Substitutions in a minibinder against an RNA polymerase sigma subunit

The target is RNA polymerase subunit sigma from Lewinellaceae.

Target sequence: MARNIRERIFETEMLGHYKAVYSFLARMCGNGNDAADLSQETFARAYLKIEHYEPGTNARAWLFRVAHNLFVNDYRKKSRRGETELDERVAYNRRDESHSMSGFSDLRIAGAMERDFSDPIVKAMALLRDDQRAIIIMADLYDFSEKDIAEAMDLNLNTVKSTTRRARIALIKQLSVYAEDTYGIVNTRNLG

Starting binder: MEGFEKLSPEDQELFLKGVEYYRQGDETRSYFIFLYLLAKAAIGDEEVEAKTLERLIENYPDLF

Here is the predicted structure of the unmutated complex.
């Protein structure tokens, strides 16, 4: 009984957000293989901890909290200390799991990984601080409320507001500096 | 230069407009343009792309 209820809540409220979780993690990690592995781990943890989720509330925000915690605590810390051991283990497990999915190629995921790598806006996102990148995605791509962002990232509302404003300015500046260095566009306001 | 040349001609034009608006002090218009281009780069989430495009058209129809 309880196992069937757990599975129904997971299937009806959470699985439909896989694309959003994957896209978030792809932008945070900067490569699709790590994003796929973290996405699978996000949903596995969400399933194991589903009794901490209140059914019928905001499943997407709850899932982004799980995903963000995994990125900060597991992925980012591993990357800074010597990432090969965990990444190799995660990649190995993904290959084993991918044979069950390899009855067809998911061209959507593969295409997203290739285009993400080369897009200058994606590169500019990668140069932001992790908190700034996460907030832009949550606030401006997925329309999370400031309250939901505060809960997902464990921040107070004033920090969410100030970080969001700074993140938007930082992204525009990164892209403008890139364009100036690459294409010689001069900021006419600096000449006055 | 890598990346920019792989954008479609239409997205290249929008990108350069976004930079130009920023340099003219119109940060809001610049940001809406770049946000739409970011949503397109997150392929596989067509709802997000459509929403950011709709927001751009509603706020700045002259771009289209």
């Amino acid at each position: 009984m309880a196992r069937n209820i757990r599975e129904r809540i997971f299937e009806t409220e959470m699985l439909g957000h896989y694309k959003a979780v994957y896209s978030f993690l792809a932008r945070m990690c900067g490569n699709g293989n790590d994003a796929a592995d973290l996405s699978q781990e996000t949903f596995a943890r969400a399933y194991l901890k589903i009794e901490h989720y209140e059914p019928g509330t905001n499943a997407r925000a709850w899932l982004f909290r799980v995903a963000h915690n995994l990125f900060v605590n597991d992925y980012r810390k591993k990357s800074r200390r010597g990432e090969t051991e965990l990444d190799e283990r995660v990649a190995y497990n993904r290959r084993d799991e991918s044979h069950s999915m390899s009855g067809f190629s998911d061209l959507r995921i593969a295409g997203a990984m290739e285009r993400d790598f080369s897009d200058p806006i994606v590169k500019a996102m990668a140069l932001l601080r992790d908190d700034q990148r996460a907030i832009i995605i949550m606030a401006d791509l997925y329309d999370f409320s400031e309250k939901d962002i505060a809960e997902a990232m464990d921040l107070n509302l004033n920090t969410v507001k100030s970080t969001t404003r700074r993140a938007r300015i930082a992204l525009i500046k990164q892209l403008s500096v890139y364009a100036e260095d690459t294409y010689g566009i001069v900021n006419t306001r600096n000449l006055g | 230069m890598e990346g920019f040349e792989k954008l479609s001609p239409e997205d290249q034009e929008l990108f350069l407009k976004g930079v130009e608006y920023y340099r003219q002090g119109d940060e809001t218009r610049s940001y809406f343009i770049f946000l739409y281009l970011l949503a397109k780069a997150a392929i596989g989430d067509e709802e997000v792309e459509a929403k950011t495009l709709e927001r751009l058209i509603e706020n700045y129809p002259d771009l289209f």

All structures and binding outcomes here are computed predictions, with no experimental measurement behind them.

The first step puts tyrosine in place of the binder's Leu35, and the binder is predicted to hold the target far less tightly. From helix 2, the leucine rests against target Asp140 and Leu141, whereas with tyrosine no reliable binding pose emerges. The site probably cannot accommodate a larger ring with a polar tip. The starting design remains the reference, the best so far, on which each step builds.

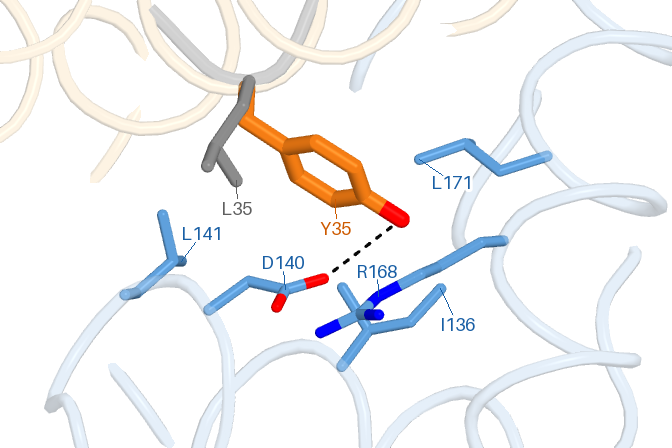
Tyrosine (orange) in place of Leu35 (gray), with target residues in blue, including Asp140 and Leu141. Here and below, any dashes link polar atoms that lie close in one sampled model; the description keeps to bonds found in a majority of the models.

Glutamate in place of the binder's Asp62 keeps predicted binding about steady. Neither acid makes a lasting target contact from this loop, and the charge is conserved. The reference keeps aspartate.

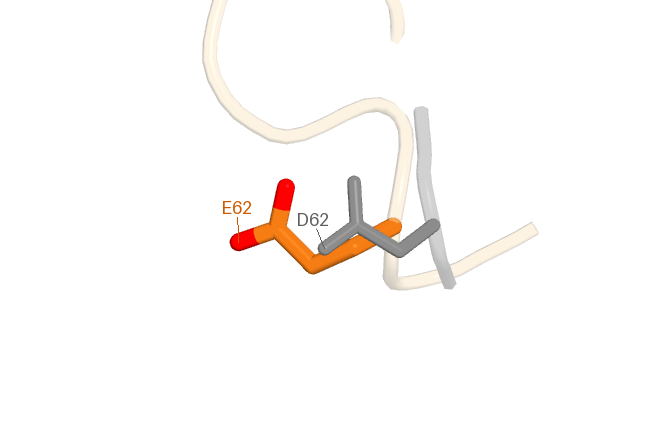
Glutamate in place of Asp62, with no target residue near enough to draw.

With tryptophan in place of Tyr31 and methionine in place of Ala39, both in binder helix 2, computed affinity is essentially unchanged. Tyr31 hydrogen-bonds to target Asp140 and lies against Arg168 and Ile172. Tryptophan keeps those neighbours and reaches target Leu171, but loses the hydrogen bond. Methionine, like alanine, only grazes target Leu141. Gains and losses, here and elsewhere, may cancel, and neither substitution is kept.

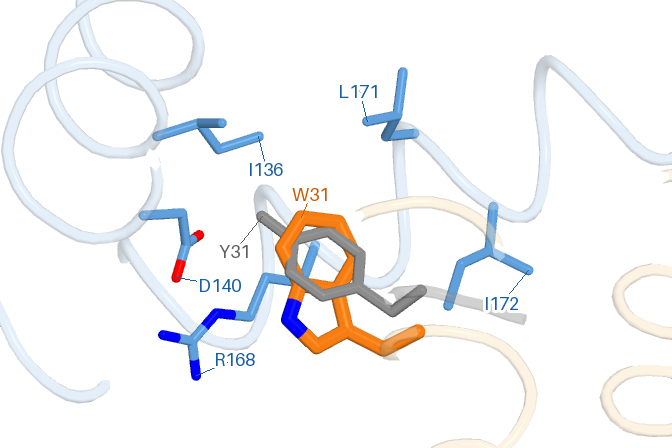
Tryptophan in place of Tyr31, with target Asp140, Arg168, Leu171 and Ile172.

The variant with alanine in place of Val19, modelled with the target, appears to be a stronger binder. In helix 1, valine touches target Ser176 and Ala179, while alanine reaches only Ser176. Elsewhere, binder Glu27 gains target Ile172 and binder Ile43 gains target Ser23 and Arg27, although binder Ala41 leaves target Asp119. A smaller side chain that favors helices may let the binder settle more comfortably. This becomes the reference.

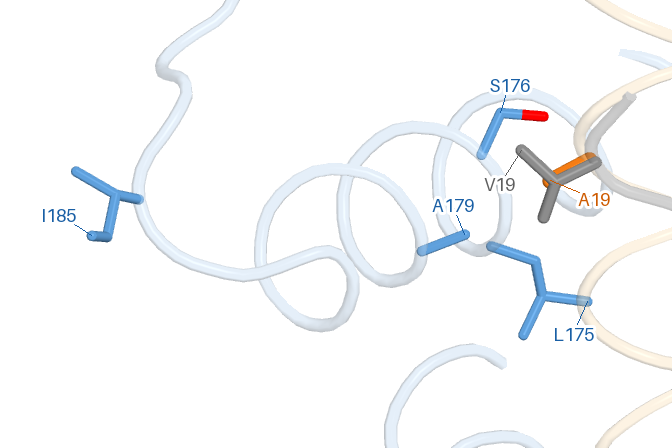
Alanine in place of Val19, with target Leu175, Ser176, Ala179 and Ile185.

The next step tries arginine in place of the binder's Lys6, and predicted binding is hardly affected. From this loop, either base forms a salt bridge with target Asp116 and a hydrogen bond to Ser118, so they seem to do the same job. Lysine stays.

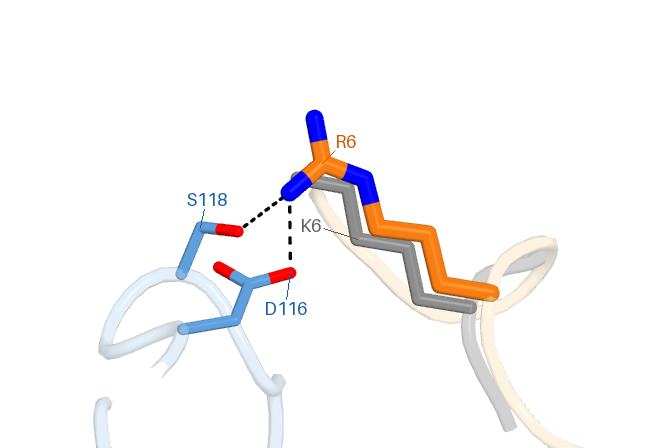
Arginine in place of Lys6, with target Asp116 and Ser118.

The effect of asparagine in place of the binder's Gly44 is to reduce expected binding. This loop glycine only brushes target Lys19 and Arg115, and asparagine keeps just the faint Lys19 contact. Next door, binder Ile43 trades target Arg27 for target Tyr22. The contacts offer no clear cause, though the loop may need glycine's backbone freedom. The substitution is dropped.

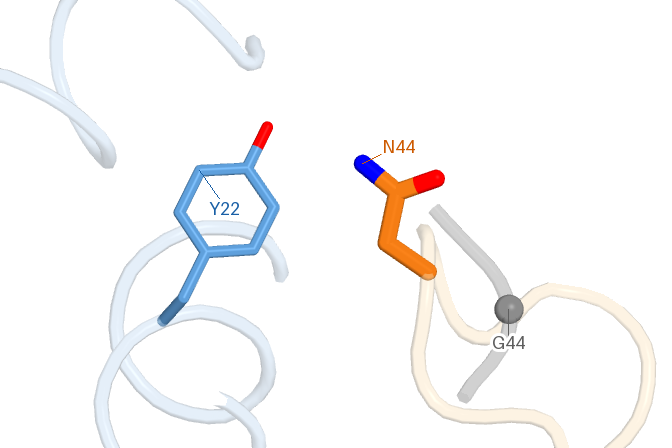
Asparagine in place of Gly44 near target Tyr22, with the old binder superimposed on the new pose.

Arginine in place of the binder's Glu46 makes the modelled binder stick far less tightly. The glutamate, in helix 3, is only marginally in touch with target Lys19, and arginine finds no stable partner. The pose shifts, and the losses include the hydrogen bond from binder Asp45 to target Tyr142. A positive charge near the target's lysine may be repelled, which would explain so large an effect from so peripheral a position. The reference stands.

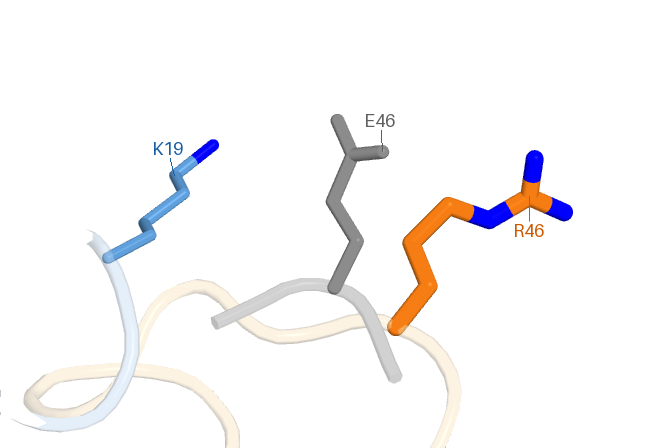
Arginine in place of Glu46, with target Lys19.

Here glycine in place of the binder's Ile43 raises predicted binding. The loop isoleucine leans on target Ser23, Ala26, Arg27 and Arg115. Glycine gives up that packing and makes a backbone hydrogen bond to Ser23, while the distant salt bridge from binder Lys6 to target Asp116 is lost. This largely polar patch may prefer a close backbone to a branched hydrocarbon. Gly43 joins Ala19 in the reference.

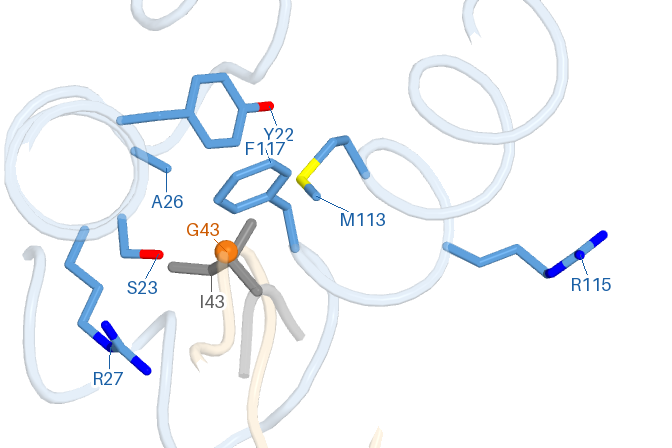
Glycine in place of Ile43, with target Ser23, Ala26, Arg27 and Arg115.

After tyrosine goes in place of the binder's Leu7 and alanine in place of its Glu20, computed affinity is improved. The loop leucine scarcely reaches target Asp119 and Pro120, whereas tyrosine lies against Asp119 and hydrogen-bonds to it. In helix 1, the glutamate has no regular partner, but alanine meets target Val186, a suitably nonpolar neighbour. The binder's N-terminus also rearranges: Met1 moves from target Tyr178 to Tyr183, the Glu2 backbone bonds to that same tyrosine, and Phe4 reaches target Pro120. The credit cannot be divided between the substitutions, and both enter the reference.

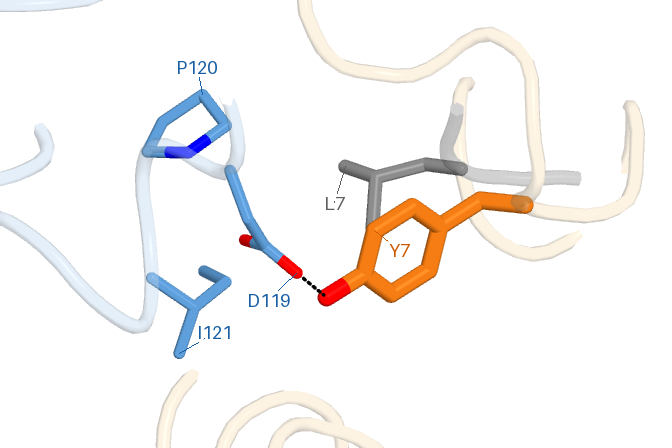
Tyrosine in place of Leu7, with target Asp119, Pro120 and Ile121.

Modelled in the complex, the variant with lysine in place of Met1 and proline in place of Tyr7 looks like a weaker binder. Methionine's contact with target Tyr183 and tyrosine's hydrogen bond to target Asp119 disappear, and neither newcomer engages the target consistently. Binder Glu2 also loses its backbone bond. The N-terminal loop seems to loosen, through either substitution or both, and neither is retained.

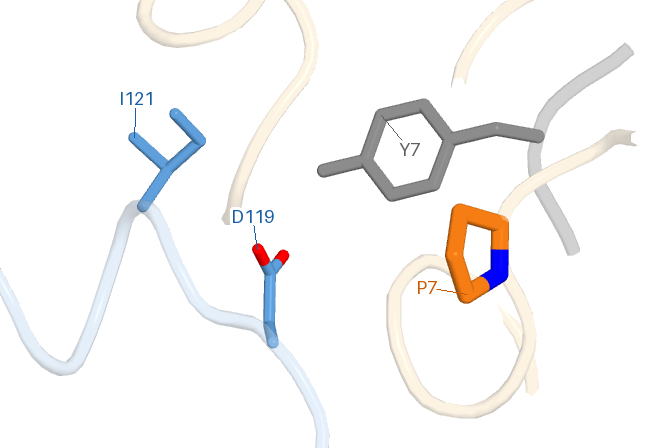
Proline in place of Tyr7, with target Asp119 and Ile121.

Valine in place of Phe15 is examined together with histidine in place of Tyr22, both in binder helix 1, and predicted binding is diminished. The phenylalanine sits among target Ile121, Leu175, Tyr178, Ala179 and Tyr183, of which valine reaches only Ala179. Histidine keeps tyrosine's contacts with target Ile172 and Ser176 but loses Lys173. An underfilled hydrophobic pocket is a plausible cause, although this step does not isolate it. The reference keeps both original residues.

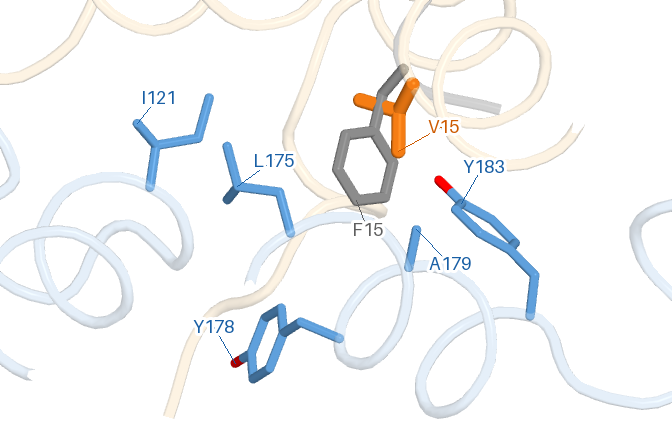
Valine in place of Phe15, with target Ile121, Leu175, Tyr178, Ala179 and Tyr183.

Relative to the reference, proline in place of the binder's Glu46 does essentially nothing to computed binding. The glancing contact with target Lys19 goes, as do some contacts elsewhere. Proline is often tolerated at the start of a helix, and its neutrality here suggests that the earlier penalty comes from adding arginine more than from removing the acid. Glutamate stays.

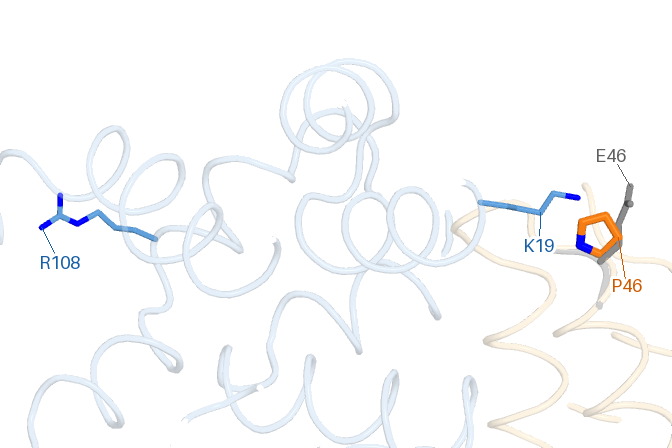
Proline in place of Glu46, with target Lys19 and Arg108.

Arginine in place of the binder's Lys6, now beside Tyr7, leaves the binder predicted to stick much as before. The salt bridge moves from target Asp116 to Asp119, and binder Ala20 loses target Val186. This acidic target loop apparently offers alternative partners for a positive charge. The reference is unchanged.

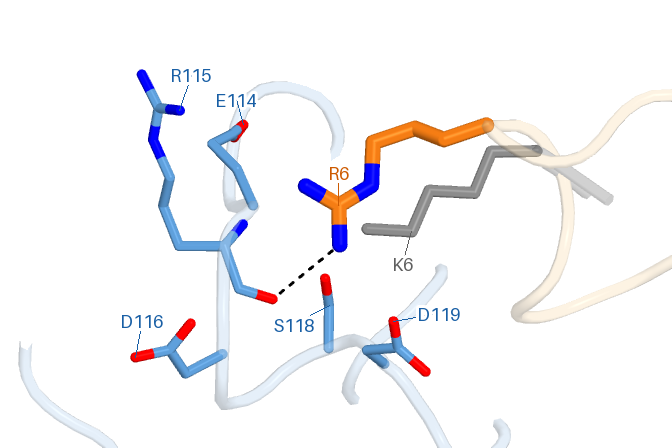
Arginine in place of Lys6, with target Asp116, Ser118 and Asp119.

Histidine in place of the binder's Gly18, with leucine in place of its Tyr31, lowers expected binding sharply. The helix 1 glycine only skims target Ser176, while histidine presses against target Ile172 and Leu175. Leucine retains target Arg168 and Ile172 but loses Asp140, hydrogen bond included. The earlier tryptophan variant lacks that bond at little apparent cost, so a polar ring crowding a hydrophobic surface, the loss of aromatic bulk at position 31, or both are likelier causes. The pair is discarded.

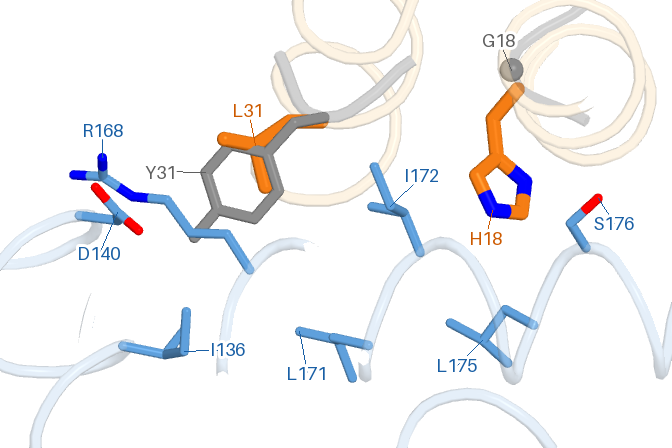
Leucine in place of Tyr31 and histidine in place of Gly18, with target Asp140, Arg168, Ile172 and Leu175.

Predicted affinity with tyrosine in place of the binder's Glu27 is about the same. From helix 2, the ring keeps glutamate's contact with target Ile172 and adds Ile169, while binder Leu16 and Tyr21 pick up target Leu191 and Thr188, respectively. The contacts do not explain why this brings no gain, and the substitution is not adopted.

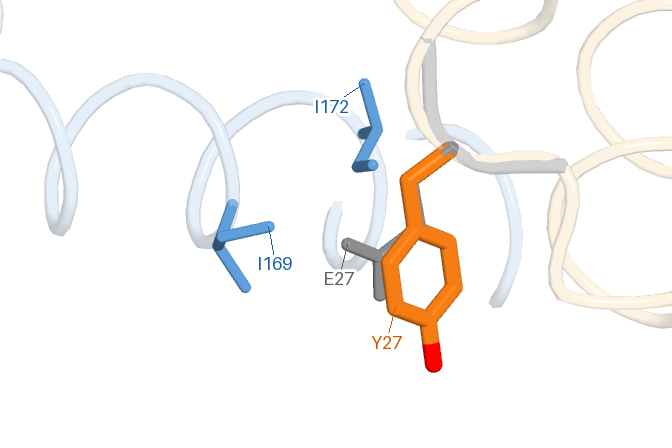
Tyrosine in place of Glu27, with target Ile169 and Ile172.

The best design overall carries Tyr7, Ala19, Ala20 and Gly43. Its interface is confidently modelled, and it is predicted to bind far better than the starting design.

Final binder: MEGFEKYSPEDQELFLKGAAYYRQGDETRSYFIFLYLLAKAAGGDEEVEAKTLERLIENYPDLF

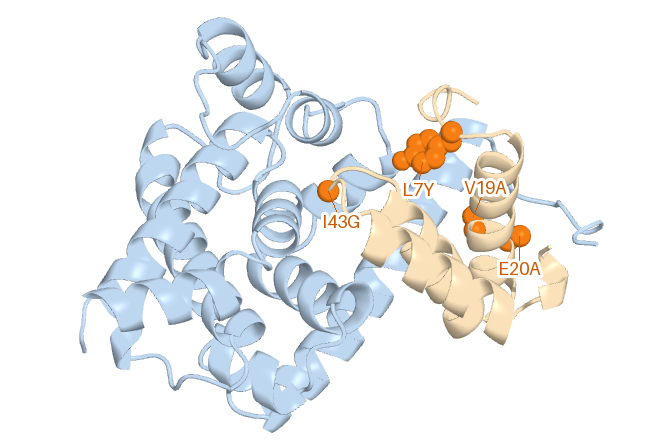
The final complex, with the target pale blue, the binder pale orange and side chains that differ from the start as orange spheres.

Against this target, the predictions favor a hydrophobic core with polar contacts around it. Binder Phe15, Tyr22, Tyr31, Phe34, Leu35, Leu37 and Leu38 cover the surface around target Ile121, Leu141, Ile172 and Leu175. Leucine suits position 35, and large aromatics appear preferable at 15 and 31, though that evidence comes from paired substitutions. At the rim, binder Arg23 pairs with target Glu180, binder Asp45 with target Tyr142, and binder Lys51 and Arg55 with target Asp143, none of them tested by substitution.

The predictions also favor small binder residues where the chains approach closely: alanine at 19 and glycine at 43 and 44. Tyr7 and Ala20 help as a pair, and either lysine or arginine serves at 6. They argue against tyrosine at 35, asparagine at 44 and arginine at 46, and against the combinations of His18 with Leu31, Val15 with His22, and Lys1 with Pro7.